Substitutions in an antibody Fv against FtsK

The target is the DNA translocase FtsK from an unclassified Endozoicomonas, possibly a single domain of it.

Target sequence: TQEQEPEETELSKLEEARQLIREQTPGEMISVRFVKDSLKVGYPKAKHIIKQMEQMGLIAASGKSFIVNGE

Starting Fv, with heavy (HC) and light (LC) chains each numbered sequentially: VH: QVQLVQSGAEVKKPGSSVKVSCKASGGSFNKLLYSWVRQAPGQGLEWMGGIIPLPGTTNYAQKFQGRVTITADESTSTAYMELSSLRSEDTAVYYCARFSQRAGTDHATLIWGQGTMVTVSS VL: DIQMTQSPSTLSASVGDRVTITCRASQSVNNRLAWYQQKPGKAPKLLIYKASNLQSGVPSRFSGSGSGTEFTLTISSLQPDDFATYYCQQLKRWPFTFGGGTKVEIK

Predicted complex (target, then binder):
Amino acid sequence: TQEQEPEETELSKLEEARQLIREQTPGEMISVRFVKDSLKVGYPKAKHIIKQMEQMGLIAASGKSFIVNGE
Amino acid sequence: QVQLVQSGAEVKKPGSSVKVSCKASGGSFNKLLYSWVRQAPGQGLEWMGGIIPLPGTTNYAQKFQGRVTITADESTSTAYMELSSLRSEDTAVYYCARFSQRAGTDHATLIWGQGTMVTVSS
Amino acid sequence: DIQMTQSPSTLSASVGDRVTITCRASQSVNNRLAWYQQKPGKAPKLLIYKASNLQSGVPSRFSGSGSGTEFTLTISSLQPDDFATYYCQQLKRWPFTFGGGTKVEIK
């Protein structure tokens, strides 16, 4: 079996995040805590993933929460 | 407390356009989902389209694609729906609604505007 | 698009009756389903959100159940104020489609 590299593990976690967002409704509010708990990562990692999702246009900041963009 | 106040009734001729406003008042404009829903006399509710004002994401029901434009102006806390190439079957009450749900909880809120009658007649 | 099929389209009932209205989605909407009550000349009023959560101020005789593709709104003991038209709406995916409505009339 081929060993997974750290880069592939990060891509897998980001793909989990994309899928998590697809399961939410457009306009739904999410929090850092929701992402942390759903992906089972630490708070710093959850904040990083949220930043990545913002940069990809999957979510947008709205005060202390984030709004899921529709496809 | 937030209210959605819509512009007044309109009478339009076929082929023209109408632009209905929906102002969030009594509170802040929250950059949440704003939907436009219409109801022809004696008929059911029909979702037309919606907007998430930031970053301006829109989606339109296929039936209205190409004729409807939904926009939002954060500075005035107002969402707009413009429907072009009006026909008599577009005679309806047009509602705006603001909706939000919080992921991972049972919390949700929904607020409706009072409705705007648009009559299209020759 | 997700089609919402609501039944029955019209229902005749008496005060005190148990009323059941169903809504079927053409594909899963998980629990993202709302129920509304509408009286003539008025905007719809939210009754139930996320399939089973009762909106504040809505009488406890109203309840919602179901998930995925099959949903039910129940009025346990119909009151005079409940004669109205009821709609379901899926809020899972664009476009956020409504069912065709159920008019509850006095028998």

All structures and binding outcomes here are computed predictions, not measurements.

1. Is binding to the target enhanced by LC p.Phe96Gly? Prediction: No, greatly diminished. In the starting design, our first baseline, LC Phe96 of CDR-L3 rests against Thr25 and Pro26 in a target loop. Glycine removes the ring, and the variant has no reliable modelled pose. An aromatic face suits proline's nonpolar ring, so this packing probably helps anchor the complex.

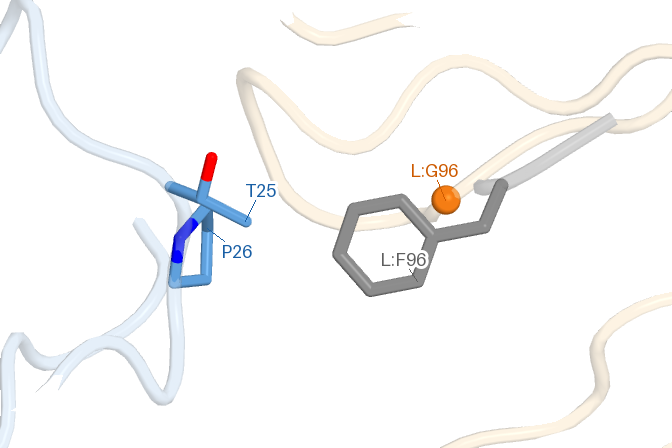
LC p.Phe96Gly near target Thr25 and Pro26, with the old side chain gray, the new one orange and the target's residues blue. Dashes in these pictures mark polar contacts in a single prediction; some don't hold up in repeat predictions, and the text doesn't count them.

2. Does the HC p.Leu32Phe variant bind more tightly than the baseline does? Prediction: Yes, more tightly. Neither leucine nor phenylalanine at this CDR-H1 position makes a consistent contact with the target, and LC Trp94 loses its packing against target Gly70. The contacts do not explain the gain. This design becomes the baseline.

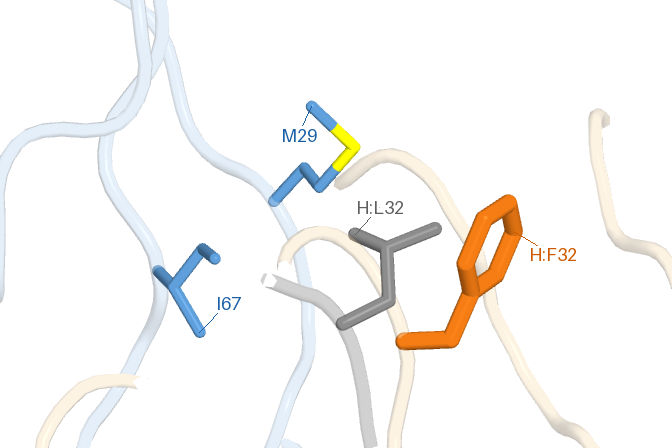
HC p.Leu32Phe, shown with target Met29 and Ile67.

3. Is the variant combining HC p.Ile52Trp/p.Gly104Phe with LC p.Arg32Ser the better binder? Prediction: No, far worse. In the baseline, HC Ile52 lies against target Pro26 and Gly27, and HC Gly104 grazes target Phe34. LC Arg32 hydrogen-bonds to target Gln24 and Thr25 and forms a salt bridge with target Glu28. The variant finds no dependable pose. Crowding by the new rings or loss of the charge pair could each be responsible.

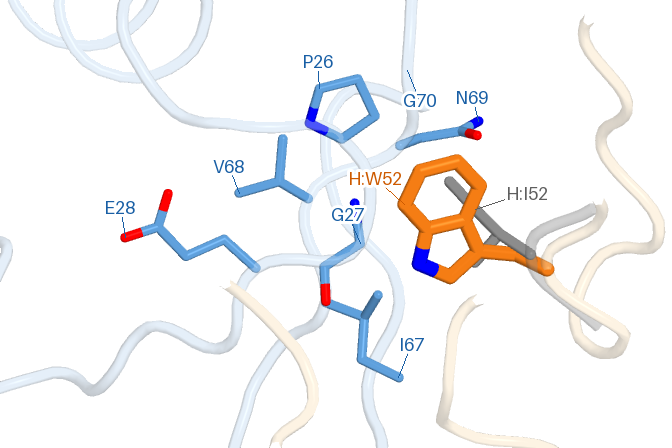
HC p.Ile52Trp overlaid on the baseline pose, near target Pro26, Gly27 and Ile67.

4. Is binding enhanced by HC p.Ala103Gly together with LC p.Phe96Leu? Prediction: No, greatly diminished. HC Ala103, in CDR-H3, touches target Glu28, Ile30 and Phe34, while its backbone hydrogen-bonds to that of target Met29. LC Phe96 covers target Thr25 and Pro26. With both side chains reduced, no convincing pose emerges, and this design alone cannot say which loss matters.

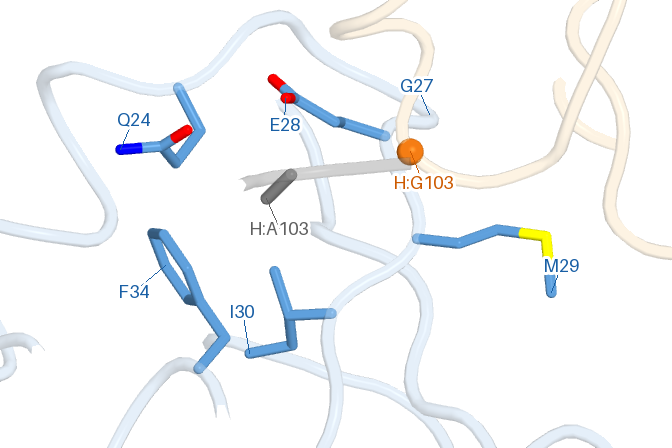
HC p.Ala103Gly superimposed on the baseline pose, beside target Glu28, Met29, Ile30 and Phe34.

5. Does HC p.Ala103Gly on its own give tighter binding than the baseline? Prediction: No, much weaker. Even with LC Phe96 intact, the pose is uncertain. Glycine can still make backbone hydrogen bonds, but it has no side chain to set against target Ile30 and Phe34, and its flexibility may unsettle the pairing with target Met29. This substitution could account for the previous result by itself.

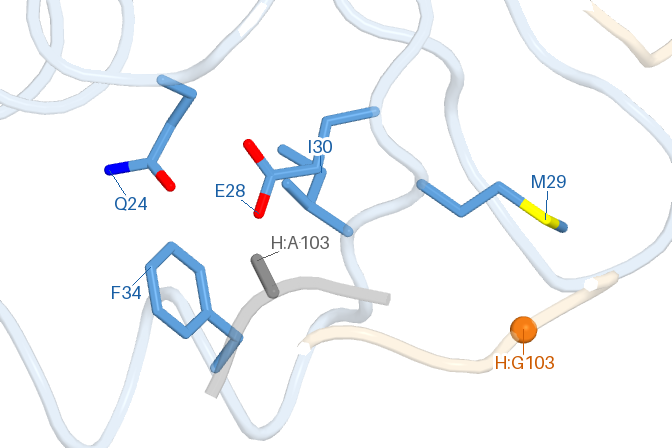
HC p.Ala103Gly alone, placed on the baseline pose with target Met29, Ile30 and Phe34.

6. Does HC p.Thr57Val/p.Phe99Glu with LC p.Arg93Gly make the better binder? Prediction: No, a far worse one. In the baseline, HC Thr57 hydrogen-bonds to target Asn69, LC Arg93 hydrogen-bonds to the backbone of target Arg22, and HC Phe99 brushes target Thr25. Valine and glycine lack those polar side chains, and glutamate puts a charge where a nonpolar ring was. Any of these might explain why the variant cannot be placed with confidence.

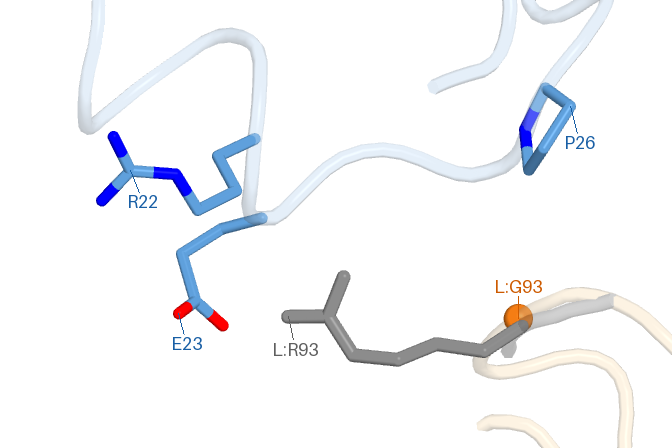
LC p.Arg93Gly overlaid on the baseline pose, near target Arg22, Glu23 and Pro26.

7. Is binding enhanced by HC p.Arg102Tyr? Prediction: No, essentially unaltered. The arginine in CDR-H3 hydrogen-bonds to target Ser65, whereas tyrosine leans on target Met29, whose sulfur-containing side chain suits an aromatic ring. HC Ile52 also gains contact with target Ile67. The exchange appears to be even, and the baseline stays.

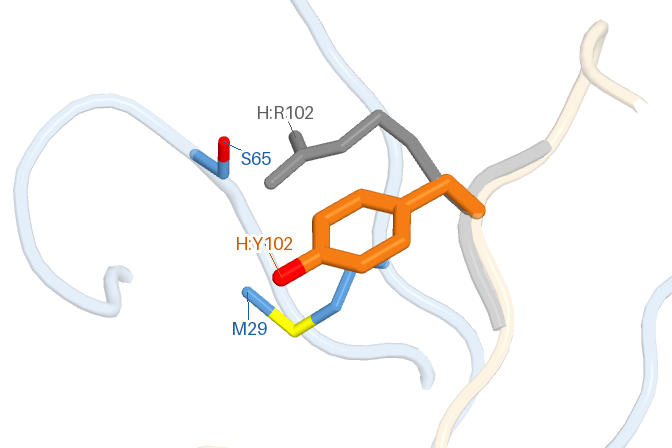
HC p.Arg102Tyr with target Met29 and Ser65.

8. Does the HC p.Lys31Glu/p.Pro55Phe variant bind more tightly than the baseline does? Prediction: Yes, more tightly. HC Pro55, in CDR-H2, packs only against target Asn69, but phenylalanine also spreads over target Ile59, Ala60, Ile67 and Val68, a nonpolar strand surface well suited to a ring. HC Glu31 settles against target Ser62 and Ile67, which lysine only skims. Nearby, HC Leu54 gains target Ala60 and Ile67, and HC Thr57 gains target Gly70. Either substitution may contribute, and both enter the baseline.

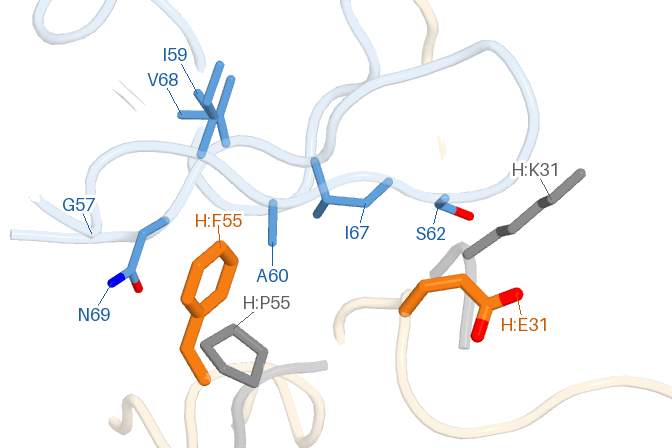
HC p.Lys31Glu/p.Pro55Phe with target Ile59, Ala60, Ser62, Ile67, Val68 and Asn69.

9. Is the variant carrying HC p.Phe55Tyr/p.Arg102Leu and LC p.Phe96Leu the better binder? Prediction: No, far worse. HC Tyr55 keeps the ring's packing and adds hydrogen bonds to the backbone of target Ala60 and Ile67. HC Leu102 retains target Met29 but loses the bond to target Ser65. LC Leu96 holds target Pro26 and lets go of Thr25, which HC Phe99 now touches, while HC Thr57 leaves target Gly70. Losing the LC ring is a plausible cause given design 1, though it is not isolated here. Added hydrogen bonds do not guarantee a gain.

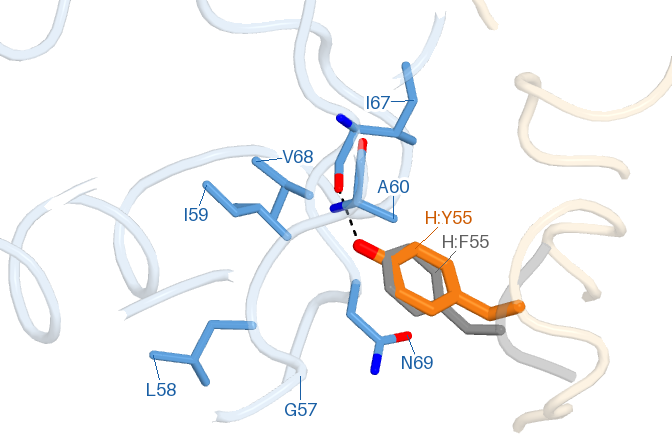
HC p.Phe55Tyr among target Ile59, Ala60, Ile67, Val68 and Asn69.

10. Is binding enhanced by HC p.Ser100Gly/p.Arg102Pro/p.Asp106Pro? Prediction: No, greatly diminished. In the baseline, HC Ser100 just reaches target Met29, HC Arg102 contacts target Met29 and Ser65, and HC Asp106 has no lasting contact. The variant yields no trustworthy pose. Glycine loosens a backbone and proline restricts it, so together these substitutions may reshape CDR-H3 where it meets the target strand.

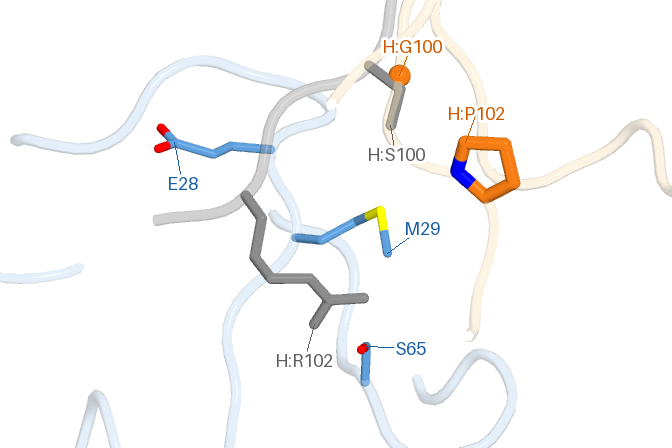
HC p.Ser100Gly/p.Arg102Pro laid over the baseline pose, with target Glu28, Met29 and Ser65.

11. Does HC p.Arg102Tyr/p.Ala103Arg with LC p.Asn31Asp bind more tightly than the baseline does? Prediction: Yes, more tightly. HC Arg103 keeps alanine's backbone pairing with target Met29 and its packing on target Glu28 and Phe34. It loses a backbone bond to target Glu28, but reaches target Ile30 and hydrogen-bonds to target Gln24. HC Tyr102 packs against target Met29 and Ser65, giving up the bond to the serine, and LC position 31 has no steady contact before or after. Among other shifts, the backbone of HC Glu31 now bonds to target Ser62, while HC Glu31 and Leu54 leave target Ile67. Since the tyrosine alone is neutral in design 7, the long, polar-tipped arginine is the likeliest contributor, although it is not tested separately. All three substitutions join the baseline.

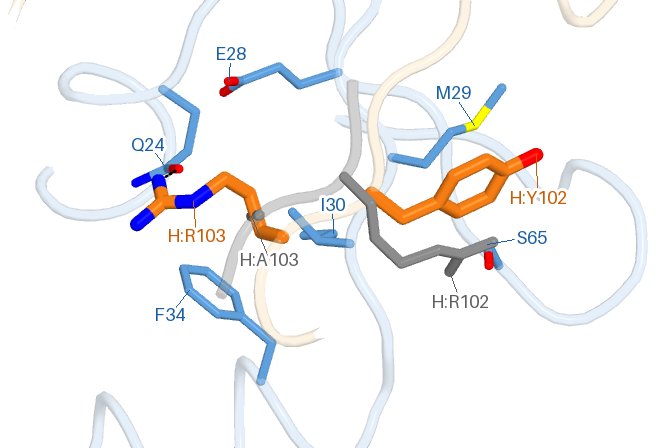
HC p.Arg102Tyr/p.Ala103Arg with target Gln24, Glu28, Met29, Ile30, Phe34 and Ser65.

12. Is the HC p.Glu31Ala variant the better binder? Prediction: No, worse. HC Glu31 packs against target Ser62 and bonds to it through its own backbone, whereas alanine makes only glancing contact with target Met29, Ser62 and Ile67. Alanine has the same backbone atoms, so the glutamate side chain probably helps hold them in position.

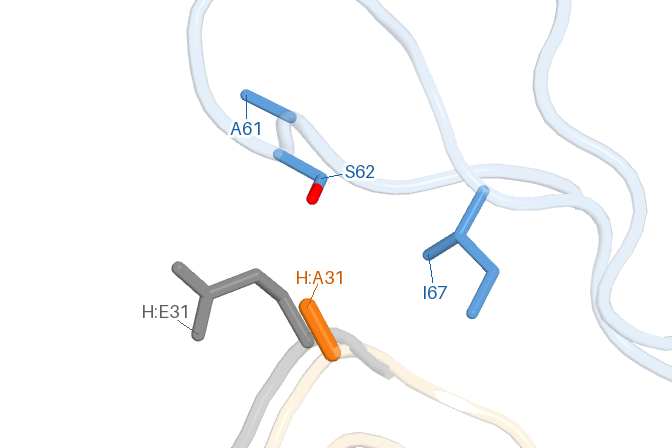
HC p.Glu31Ala near target Ala61, Ser62 and Ile67.

13. Is binding enhanced by HC p.Phe55Ser? Prediction: No, greatly diminished. Serine trades the ring's packing on target Ile59, Ala60, Ile67 and Asn69 for a hydrogen bond to that asparagine. HC Glu31 also loses its bond to target Ser62, HC Phe32 and Ser100 leave target Met29, and LC Arg93 comes close to the like-charged target Arg22. The ring seems both to bury nonpolar surface and to steady the wider interface.

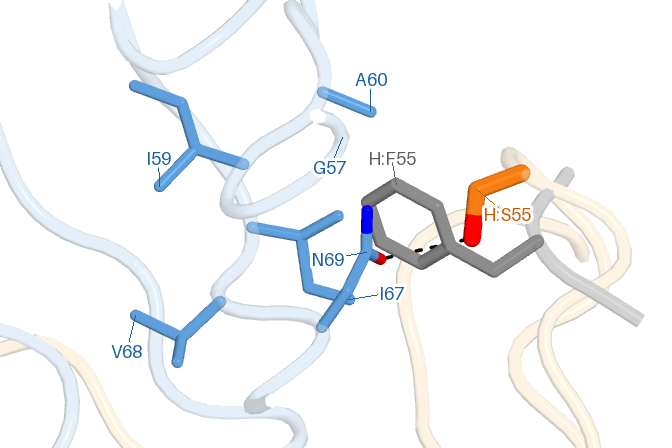
HC p.Phe55Ser with target Ile59, Ala60, Ile67 and Asn69.

14. Does the HC p.Ser100Thr variant bind more tightly than the baseline does? Prediction: No, about as tightly. Serine and threonine both sit against target Met29, so the extra methyl group appears to be tolerated without adding much. A salt bridge forms between LC Lys92 and target Glu23 with no evident benefit, and the baseline keeps serine.

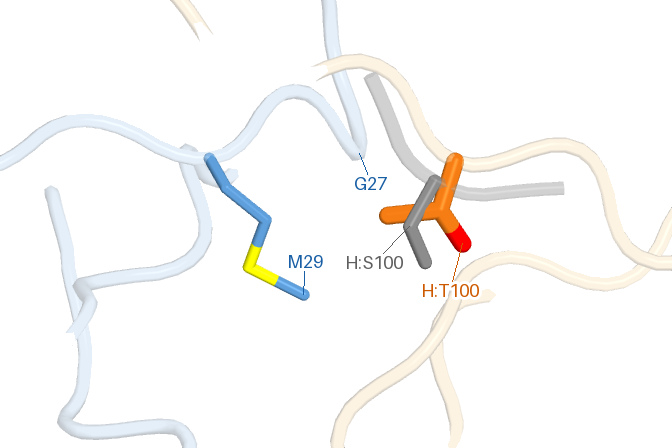
HC p.Ser100Thr beside target Gly27 and Met29.

15. Is the HC p.Leu54Val variant the better binder? Prediction: Yes, better. Valine keeps leucine's contact with target Ala60, and the neighboring HC Phe55 regains contact with target Val68. The shorter, branched side chain may let that ring seat more fully, though the contacts change little. The substitution is carried forward.

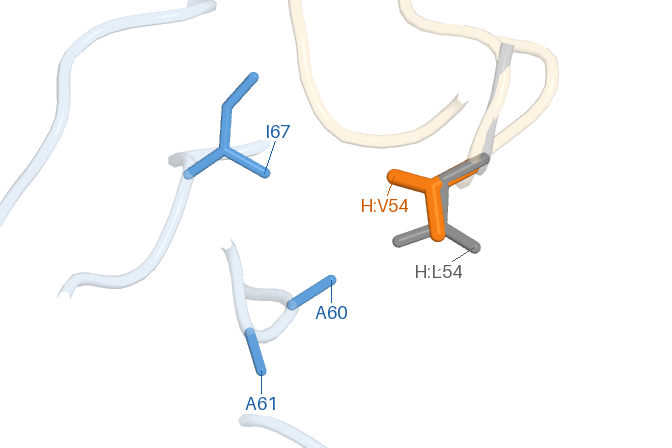
HC p.Leu54Val near target Ala60, Ala61 and Ile67.

Design 15 is the best overall, with a confidently modelled interface and far better predicted binding than the start. It carries HC p.Lys31Glu/p.Leu32Phe/p.Leu54Val/p.Pro55Phe/p.Arg102Tyr/p.Ala103Arg and LC p.Asn31Asp.

Final sequence: VH: QVQLVQSGAEVKKPGSSVKVSCKASGGSFNEFLYSWVRQAPGQGLEWMGGIIPVFGTTNYAQKFQGRVTITADESTSTAYMELSSLRSEDTAVYYCARFSQYRGTDHATLIWGQGTMVTVSS VL: DIQMTQSPSTLSASVGDRVTITCRASQSVNDRLAWYQQKPGKAPKLLIYKASNLQSGVPSRFSGSGSGTEFTLTISSLQPDDFATYYCQQLKRWPFTFGGGTKVEIK

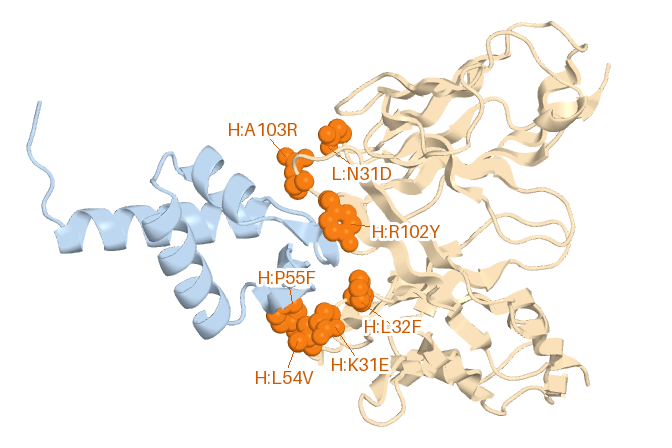
The whole final complex, with the target pale blue, the binder pale orange and the side chains that differ from the start as orange spheres.

So what does this target want from a binder? On the strands bearing target Ile59, Ala60, Ile67 and Val68, the predictions favor phenylalanine at HC 55, with valine beside it at HC 54 and glutamate over alanine at HC 31, facing target Ser62. Along target Glu28 to Ile30, they favor a CDR-H3 that pairs with the backbone of target Met29 and has a side chain at HC 103, arginine in the best design. HC 102 accepts arginine or tyrosine, HC 100 accepts serine or threonine, and HC 32 does better with phenylalanine than with leucine. At target Thr25 and Pro26, they favor keeping the ring of LC Phe96, while LC Arg32 supplies a positive partner for target Glu28 in the final model.

The predictions argue against glycine at HC 103 or LC 96, and against replacing the HC 55 ring with a small polar side chain. Prolines in CDR-H3, large rings at HC 52 and 104, and removal of LC Arg32 or Arg93 also call for caution, although these are tested only in combinations.